The target was an antitoxin Xre/MbcA/ParS toxin-binding domain-containing protein from Pseudomonas.

Target sequence: MVVALGEELKVTPVKPSAILAGVRIENLSHLELVFLVKKGFALEALNEMLNVSELYSSKKILTRIMGKSIRTLKRHVLQRGPLLLNEYQSAVALQYALVLEHASLAFGNQRLAENWLKKPCNQFEGEIPLELIDNFWGYRLITDYLERVISGVYQ

Starting minibinder sequence: SEEKEKLYKELEELYEEKKRLYRKLGKRGKNKKIQKKVSIYPSLLFDDNDPDYVAIKKYFNKRYEEIAEKLKQ

Here is the predicted structure of the unmutated complex.
């Protein structure tokens, strides 16, 4: 039995995570998020989420999340049938969505967030935050830092 | 609120305009399978360096960011 999770969207979604998931997720428990991720997100929704960001809209990010070449992905979408991300792909896609949301909040807007994401970061020993998102510990490092920026602890 | 409802409708209209523009751009090609899917998977099916695709993407991203920023207020 499939149980509907999250608040049904009555308006066009604006947050990257809502675009990706097709539901508002901010009030979901971690366990509810696990089930949402296990269900898997639509590839169409992933494409739409990545396209709200000039930084995320590159074919590089899409192939990194999917673990498949552009040629393979093109063939699959042209052969009919909706495509779902698997659990791992969905978890990583959600990490990208949440990082963009949190960075936009931390730095004030999406343009500033993207500028931060693409440049070497002294707090991460010169690593580029965008390159760390697809690893869970990189995601943790980024979100912990952004929470400190939002709260004003880090200056 | 009434102001937020107007912004959400504006966003909906922006997404529909984007789809229409991508469909129009896709009709320049000869592959009918691509034409059917190009508004769904534009980043997969358009060349990243196609100047018309780049222009549409920039227009959408700018408008999306403006609307999203207003919805924070």
């Amino acid at each position: 039995m499939v149980v509907a999770l999250g608040e049904e969207l009555k308006v066009t979604p604006v947050k990257p995570s809502a675009i990706l998931a097709g539901v508002r997720i901010e009030n979901l428990s971690h366990l509810e998020l696990v089930f949402l991720v296990k269900k898997g997100f639509a590839l169409e929704a992933l494409n739409e989420m990545l396209n709200v960001s000039e930084l995320y809209s590159s074919k590089k990010i899409l192939t990194r999340i999917m673990g498949k070449s552009i040629r393979t992905l093109k063939r699959h979408v042209l052969q009919r049938g909706p495509l779902l991300l698997n659990e791992y792909q969905s978890a990583v896609a959600l990490q990208y969505a949440l990082v963009l949301e949190h960075a936009s909040l931390a730095f004030g807007n999406q343009r500033l967030a993207e500028n931060w994401l693409k440049k070497p970061c002294n707090q991460f020993e010169g690593e580029i935050p965008l390159e760390l998102i697809d690893n869970f510990w990189g995601y943790r490092l980024i979100t912990d830092y952004l929470e400190r920026v939002i709260s004003g602890v880090y200056q | 609120s009434e102001e937020k409802e107007k912004l959400y409708k504006e966003l909906e209209e922006l997404y529909e305009e984007k789809k229409r523009l991508y469909r129009k751009l896709g009709k320049r090609g000869k592959n009918k399978k691509i034409q059917k899917k190009v508004s769904i998977y534009p980043s997969l099916l358009f060349d990243d360096n196609d100047p018309d695709y780049v222009a549409i993407k920039k227009y959408f991203n700018k408008r999306y960011e403006e609307i999203a920023e207003k919805l924070k207020q």

All structures and changes in binding described here were computed, and none was measured.

## Design 1: F60L

The F60L mutation made the starting sequence a far poorer predicted binder. Phe60, in the binder's third helix, had rested against target Val52, and with leucine no reliable complex could be modelled. Leucine is also hydrophobic, so the size or flat shape of the ring probably mattered. The starting sequence remained the parent.

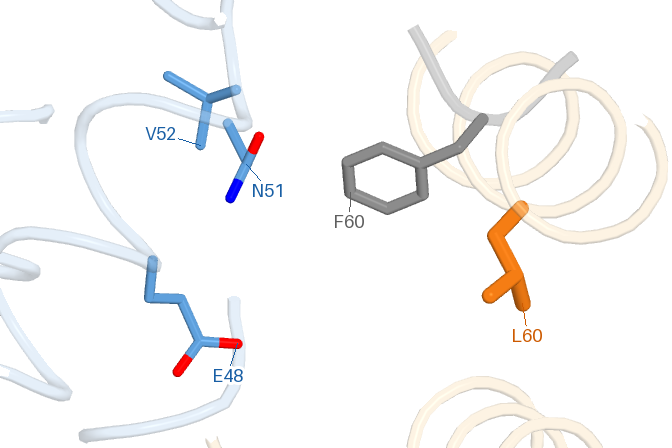
F60L near target Glu48, Asn51 and Val52, with the old side chain gray, the new one orange and target residues blue. In every panel, a dashed line is a polar contact in that particular model; the text goes by what most predictions agree on, which may be fewer bonds.

## Design 2: K72S

Predicted affinity increased with K72S. Lys72, at the end of the binder's third helix, had donated a hydrogen bond to the backbone of target Gly108, whereas serine made no lasting contact. The lost bond does not explain the gain, although tethering a flexible lysine can cost more than an exposed hydrogen bond repays. This design became the parent sequence.

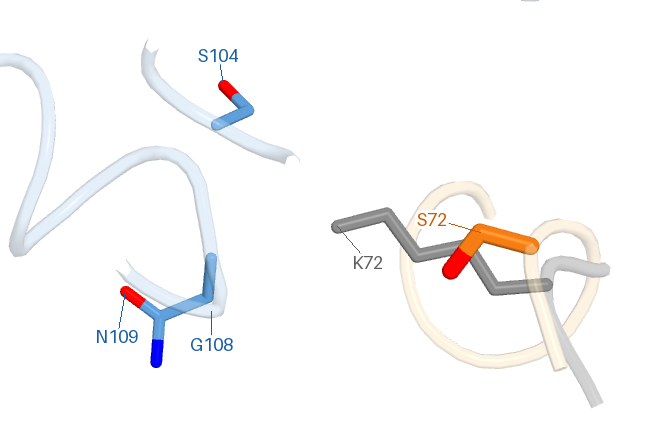
K72S near target Ser104, Gly108 and Asn109.

## Design 3: E65Y

Predicted binding was stronger with E65Y. Glu65, in the binder's third helix, had touched and hydrogen-bonded to target Gln110, but lay close to the like charge of Glu114. Tyrosine lay against target Glu54, Gln110, Arg111 and Glu114, forming hydrogen bonds with Glu114 and the Glu54 backbone. Binder Asn61 also gained a bond to the backbone of target Asn51.

The mutation probably helped by both removing a repulsion and covering more surface, and it was carried forward.

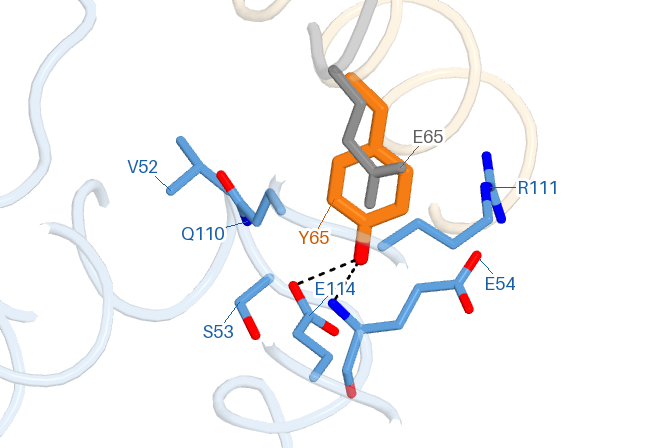
E65Y among target residues including Glu54, Gln110, Arg111 and Glu114.

## Design 4: Y41F

The Y41F design scored below the parent sequence in predicted binding. In the loop after the binder's second helix, both rings contacted target Leu43, Glu44, Asn47 and Val77. The contacts therefore left the decrease unexplained, though the hydroxyl may suit this partly polar patch. Tyr41 was retained.

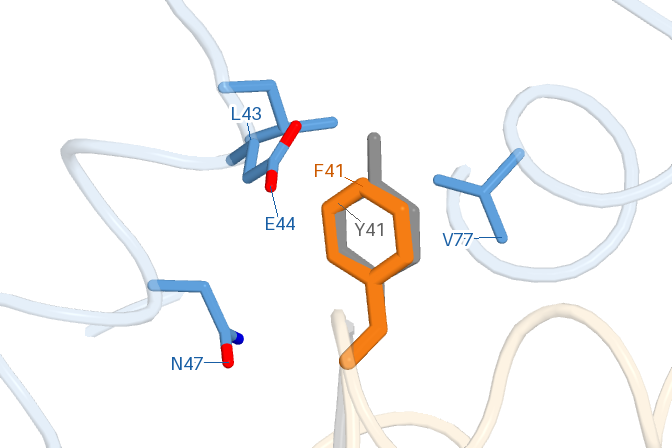
Y41F beside target Leu43, Glu44, Asn47 and Val77.

## Design 5: Y8H

Y8H left predicted affinity essentially unchanged. Like tyrosine, histidine at this position in the binder's first helix leaned on target Val11, and it added a hydrogen bond to the backbone of target Thr12. The bond may have merely offset the smaller ring. The parent sequence kept Tyr8.

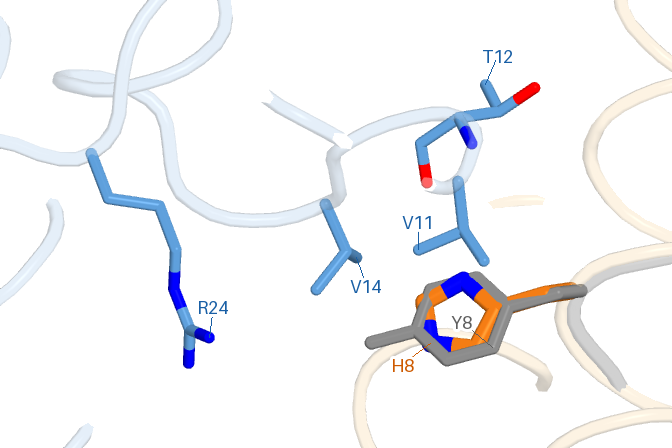
Y8H near target Val11, Thr12, Val14 and Arg24.

## Design 6: K18R

K18R produced a better predicted binder. Lys18, in the binder's first helix, had made no consistent contact, but arginine hydrogen-bonded to the backbone of target Asn51. Its greater reach and additional donor groups offer a plausible reason, since the charge was unchanged.

Other contacts shifted too. Binder Tyr15 met target Val52, Ala68 took the place of Leu11 and Tyr64 in packing against target Val14, and Asn61 lost its bond to target Asn51. This design became the parent sequence.

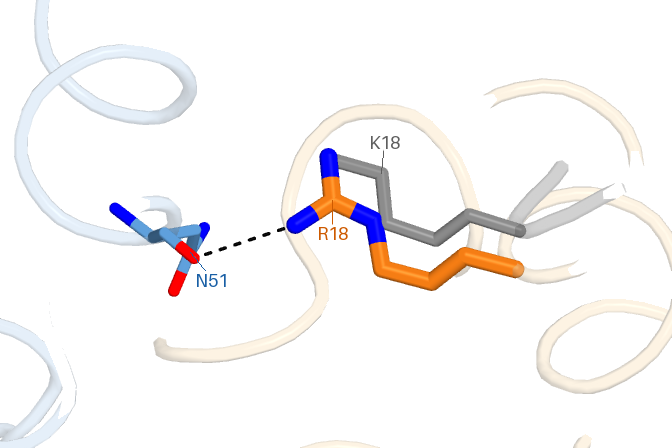
K18R beside target Asn51.

## Design 7: D47V

Predicted affinity decreased sharply with D47V. Both aspartate and valine at this binder loop position only grazed target Lys59, so direct contact did little to explain the result. Farther away, binder Glu12 lost a hydrogen bond to target Thr12, and Ala68 left target Val14. Aspartate may help shape the loop or attract the nearby lysine, and it was kept.

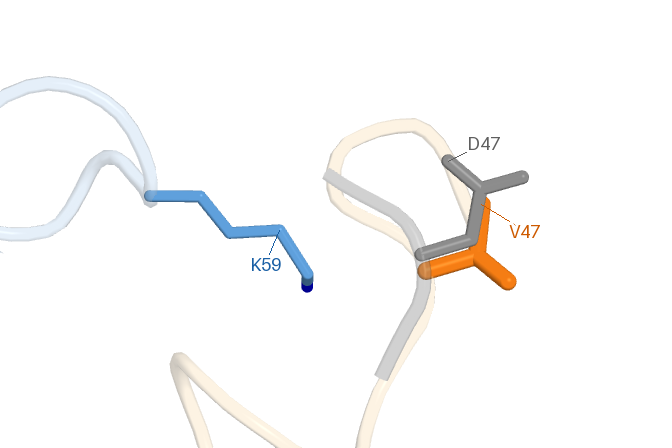
D47V near target Lys59.

## Design 8: I40R

With I40R, predicted binding was weaker. Ile40, in the binder's second helix, had lain against target Glu44, and arginine preserved that contact while adding a salt bridge. Binder Tyr65 also regained packing against target Glu54. However, the binder lost its Arg18 hydrogen bond and the packing of Lys37 and Ala68 against target Leu78 and Val14, respectively. The salt bridge apparently did not repay these losses, and Ile40 stayed.

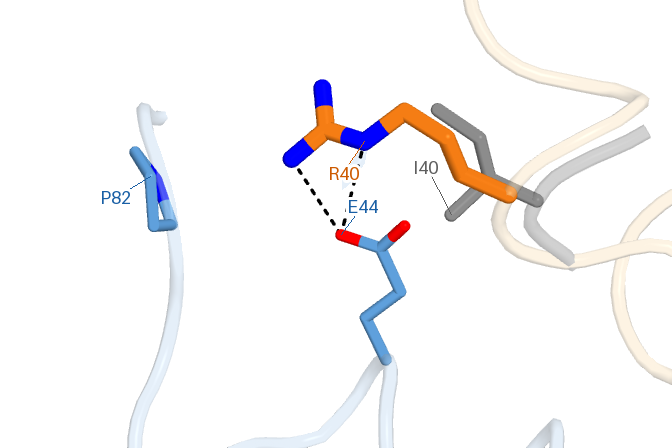
I40R near target Glu44 and Pro82.

## Design 9: K37I

The K37I design scored about level with the parent sequence in predicted binding. Isoleucine, in the binder's second helix, kept lysine's contact with target Leu78 but lost its hydrogen bond to the Val77 backbone. Binder Ile40 gained a backbone bond to target Asn47, while Ile34 left target Leu78. Binder Asp48 touched target Ser58 but lost its salt bridge with Lys59. These changes seemingly balanced, and the mutation was not adopted.

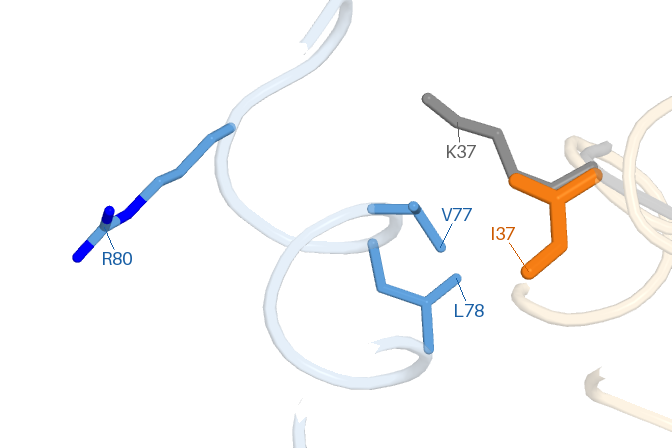
K37I near target Val77, Leu78 and Arg80.

## Design 10: Y65L

Y65L gave a poorer predicted binder. Leucine, in the binder's third helix, still touched target Gln110 and Arg111, but no longer reached Glu114 or formed either of tyrosine's hydrogen bonds. Contacts from binder Tyr15, Arg18 and Ala68 also disappeared. Hydrophobic contact alone thus appeared insufficient to match tyrosine, which was retained.

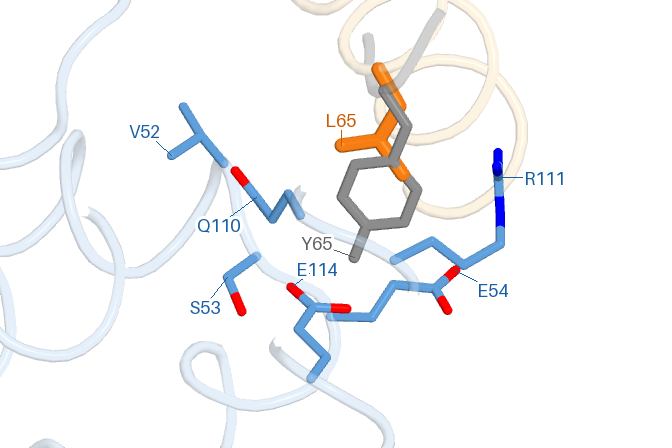
Y65L among target residues including Glu54, Gln110, Arg111 and Glu114.

## Design 11: Y65P

Predicted binding was much weaker with Y65P, and the complex could not be modelled with confidence. Proline has neither tyrosine's reach nor the hydroxyl suited to target Glu54 and Glu114. It also lacks a backbone amide hydrogen, so it probably disrupted the binder's third helix. The parent sequence was unchanged.

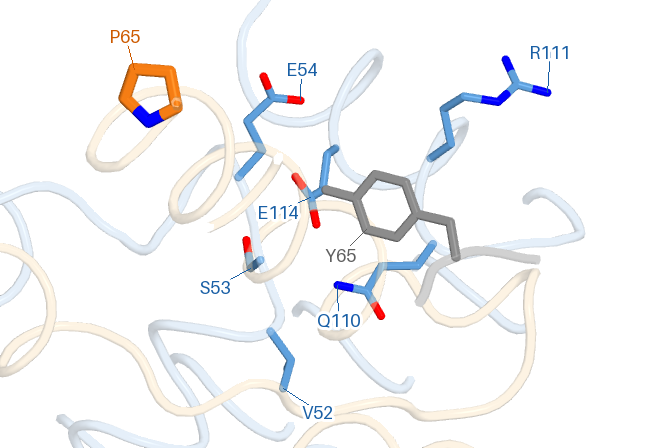
Y65P laid onto the parent's pose, near target Glu54, Gln110, Arg111 and Glu114.

## Design 12: Y64V

The Y64V design scored far below the parent sequence in predicted affinity. Tyr64, in the binder's third helix, had bridged two parts of the target, resting on Val52 and hydrogen-bonding to the Val14 backbone. Valine held neither contact, presumably because it was too short. Binder Leu11 regained target Val14, but Glu12, Arg18 and Lys37 each lost an interaction. Tyr64 was kept.

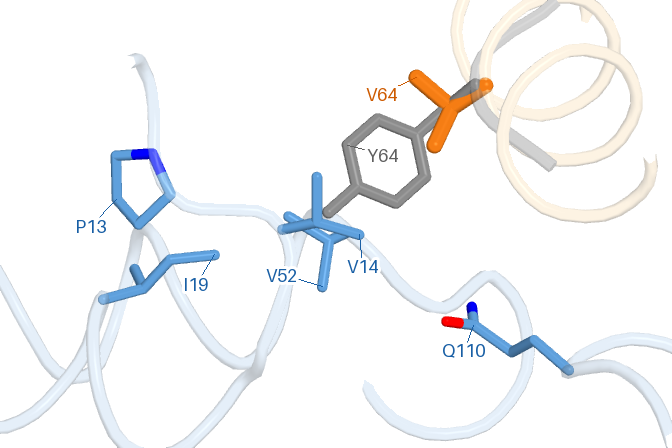
Y64V among target residues including Pro13, Val14, Ile19 and Val52.

## Design 13: Y41V

Predicted affinity decreased with Y41V. In the binder's loop, valine touched only target Asn47, giving up tyrosine's contacts with Leu43, Glu44 and Val77. Binder Tyr15 and Arg18 also let go of target Val52 and Asn51. Lost surface may have contributed, but phenylalanine had already shown that covering this patch was not enough. Tyr41 remained.

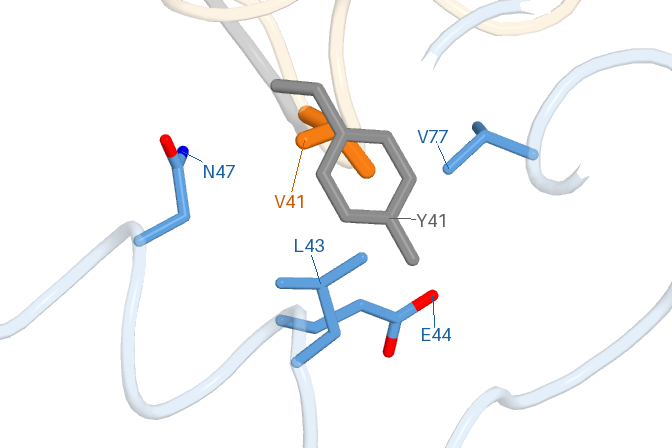
Y41V beside target Leu43, Glu44, Asn47 and Val77.

## Design 14: D47W

D47W yielded a much poorer predicted binder and was discarded. Despite its bulk, tryptophan in the binder's loop only brushed target Lys59, as aspartate had, and contacts from binder Glu12, Tyr15 and Arg18 were lost. Small and large hydrophobic replacements had now fared alike, suggesting that aspartate's charge or influence on the loop mattered more than its direct contact.

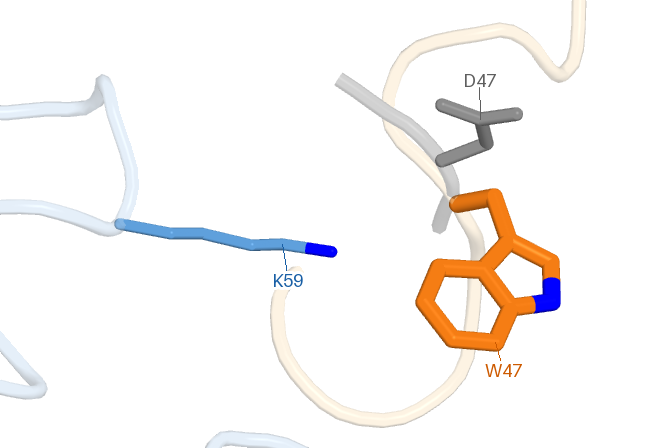
D47W near target Lys59.

## Design 15: Y15E

Y15E greatly decreased predicted affinity. Tyr15, in the binder's first helix, had lain against target Thr12 and Val52, whereas glutamate found no stable partner. Binder Tyr8 gained contact with target Val14, but Phe60 left target Val52, and Glu12 and Arg18 lost their hydrogen bonds. A charged side chain probably suited this largely nonpolar surface poorly, and Tyr15 was retained.

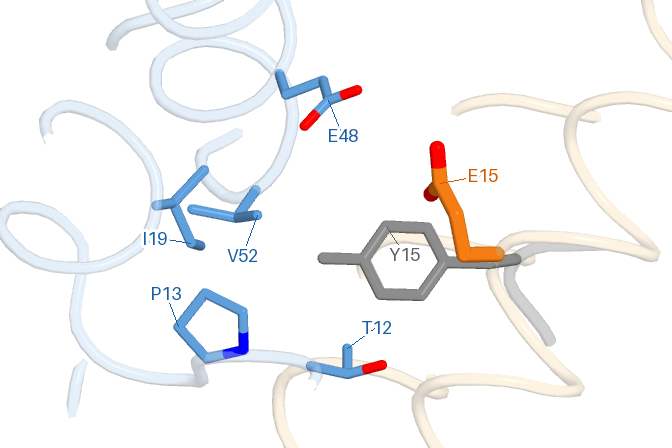
Y15E among target residues including Thr12, Glu48 and Val52.

## Design 16: Y41L

Predicted binding was weaker with Y41L, which was not carried forward. Leucine in the binder's loop matched tyrosine's contacts with target Leu43, Glu44, Asn47 and Val77, but the binder lost the Tyr15 contact with target Val52, the Arg18 hydrogen bond and the Asp48 salt bridge. All three replacements for Tyr41 lacked its hydroxyl, which suggested a role for that group, although no hydrogen bond from it to the target was seen.

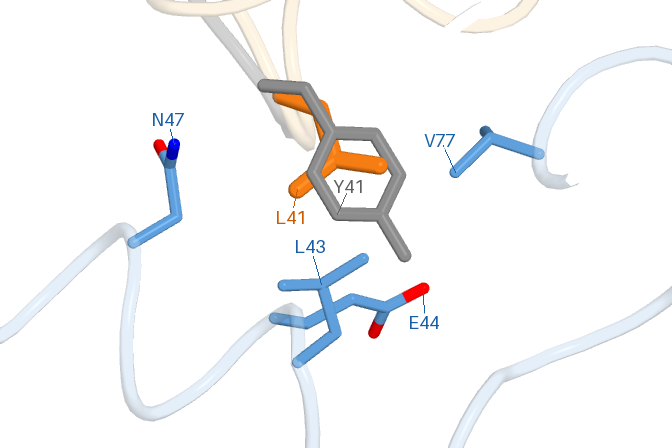
Y41L beside target Leu43, Glu44, Asn47 and Val77.

## The final sequence and the target's preferences

Design 6, combining K72S, E65Y and K18R, was the best overall. It was a far better predicted binder than the starting sequence, with a confidently modelled interface.

Final sequence: SEEKEKLYKELEELYEERKRLYRKLGKRGKNKKIQKKVSIYPSLLFDDNDPDYVAIKKYFNKRYYEIAEKLSQ

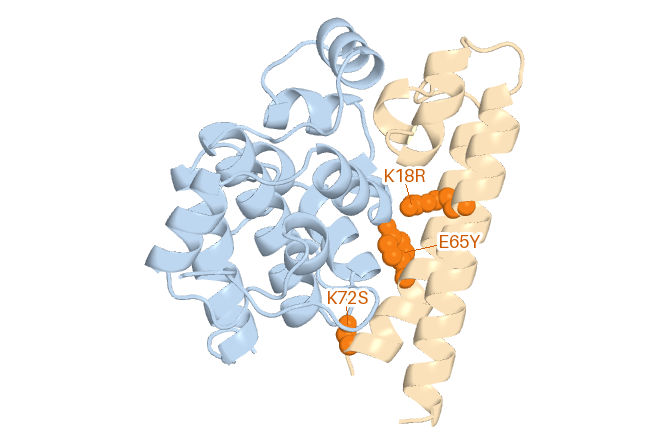
The final complex, with the target pale blue, the binder pale orange and side chains that differ from the start shown as orange spheres.

The predictions favored aromatic side chains at binder positions 15, 60 and 64, clustered around target Val52. They also favored Tyr65 against target Gln110, Arg111 and Glu114, Arg18 reaching the target's Asn51 backbone, and serine over lysine at position 72.

In the binder's loop, they favored Tyr41 against target Leu43, Glu44, Asn47 and Val77, and Asp47 near target Lys59. Binder Ser43, Leu44, Leu45, Phe46 and Asp48 also formed part of the interface, but were not tested. Positions 8 and 37 each tolerated the one substitution tried.

The predictions argued against shrinking the aromatic cluster, placing glutamate at position 15 or 65, putting proline at 65, or replacing Tyr41 or Asp47 with purely hydrophobic residues. They also disfavored trading Ile40 for arginine, despite the added salt bridge.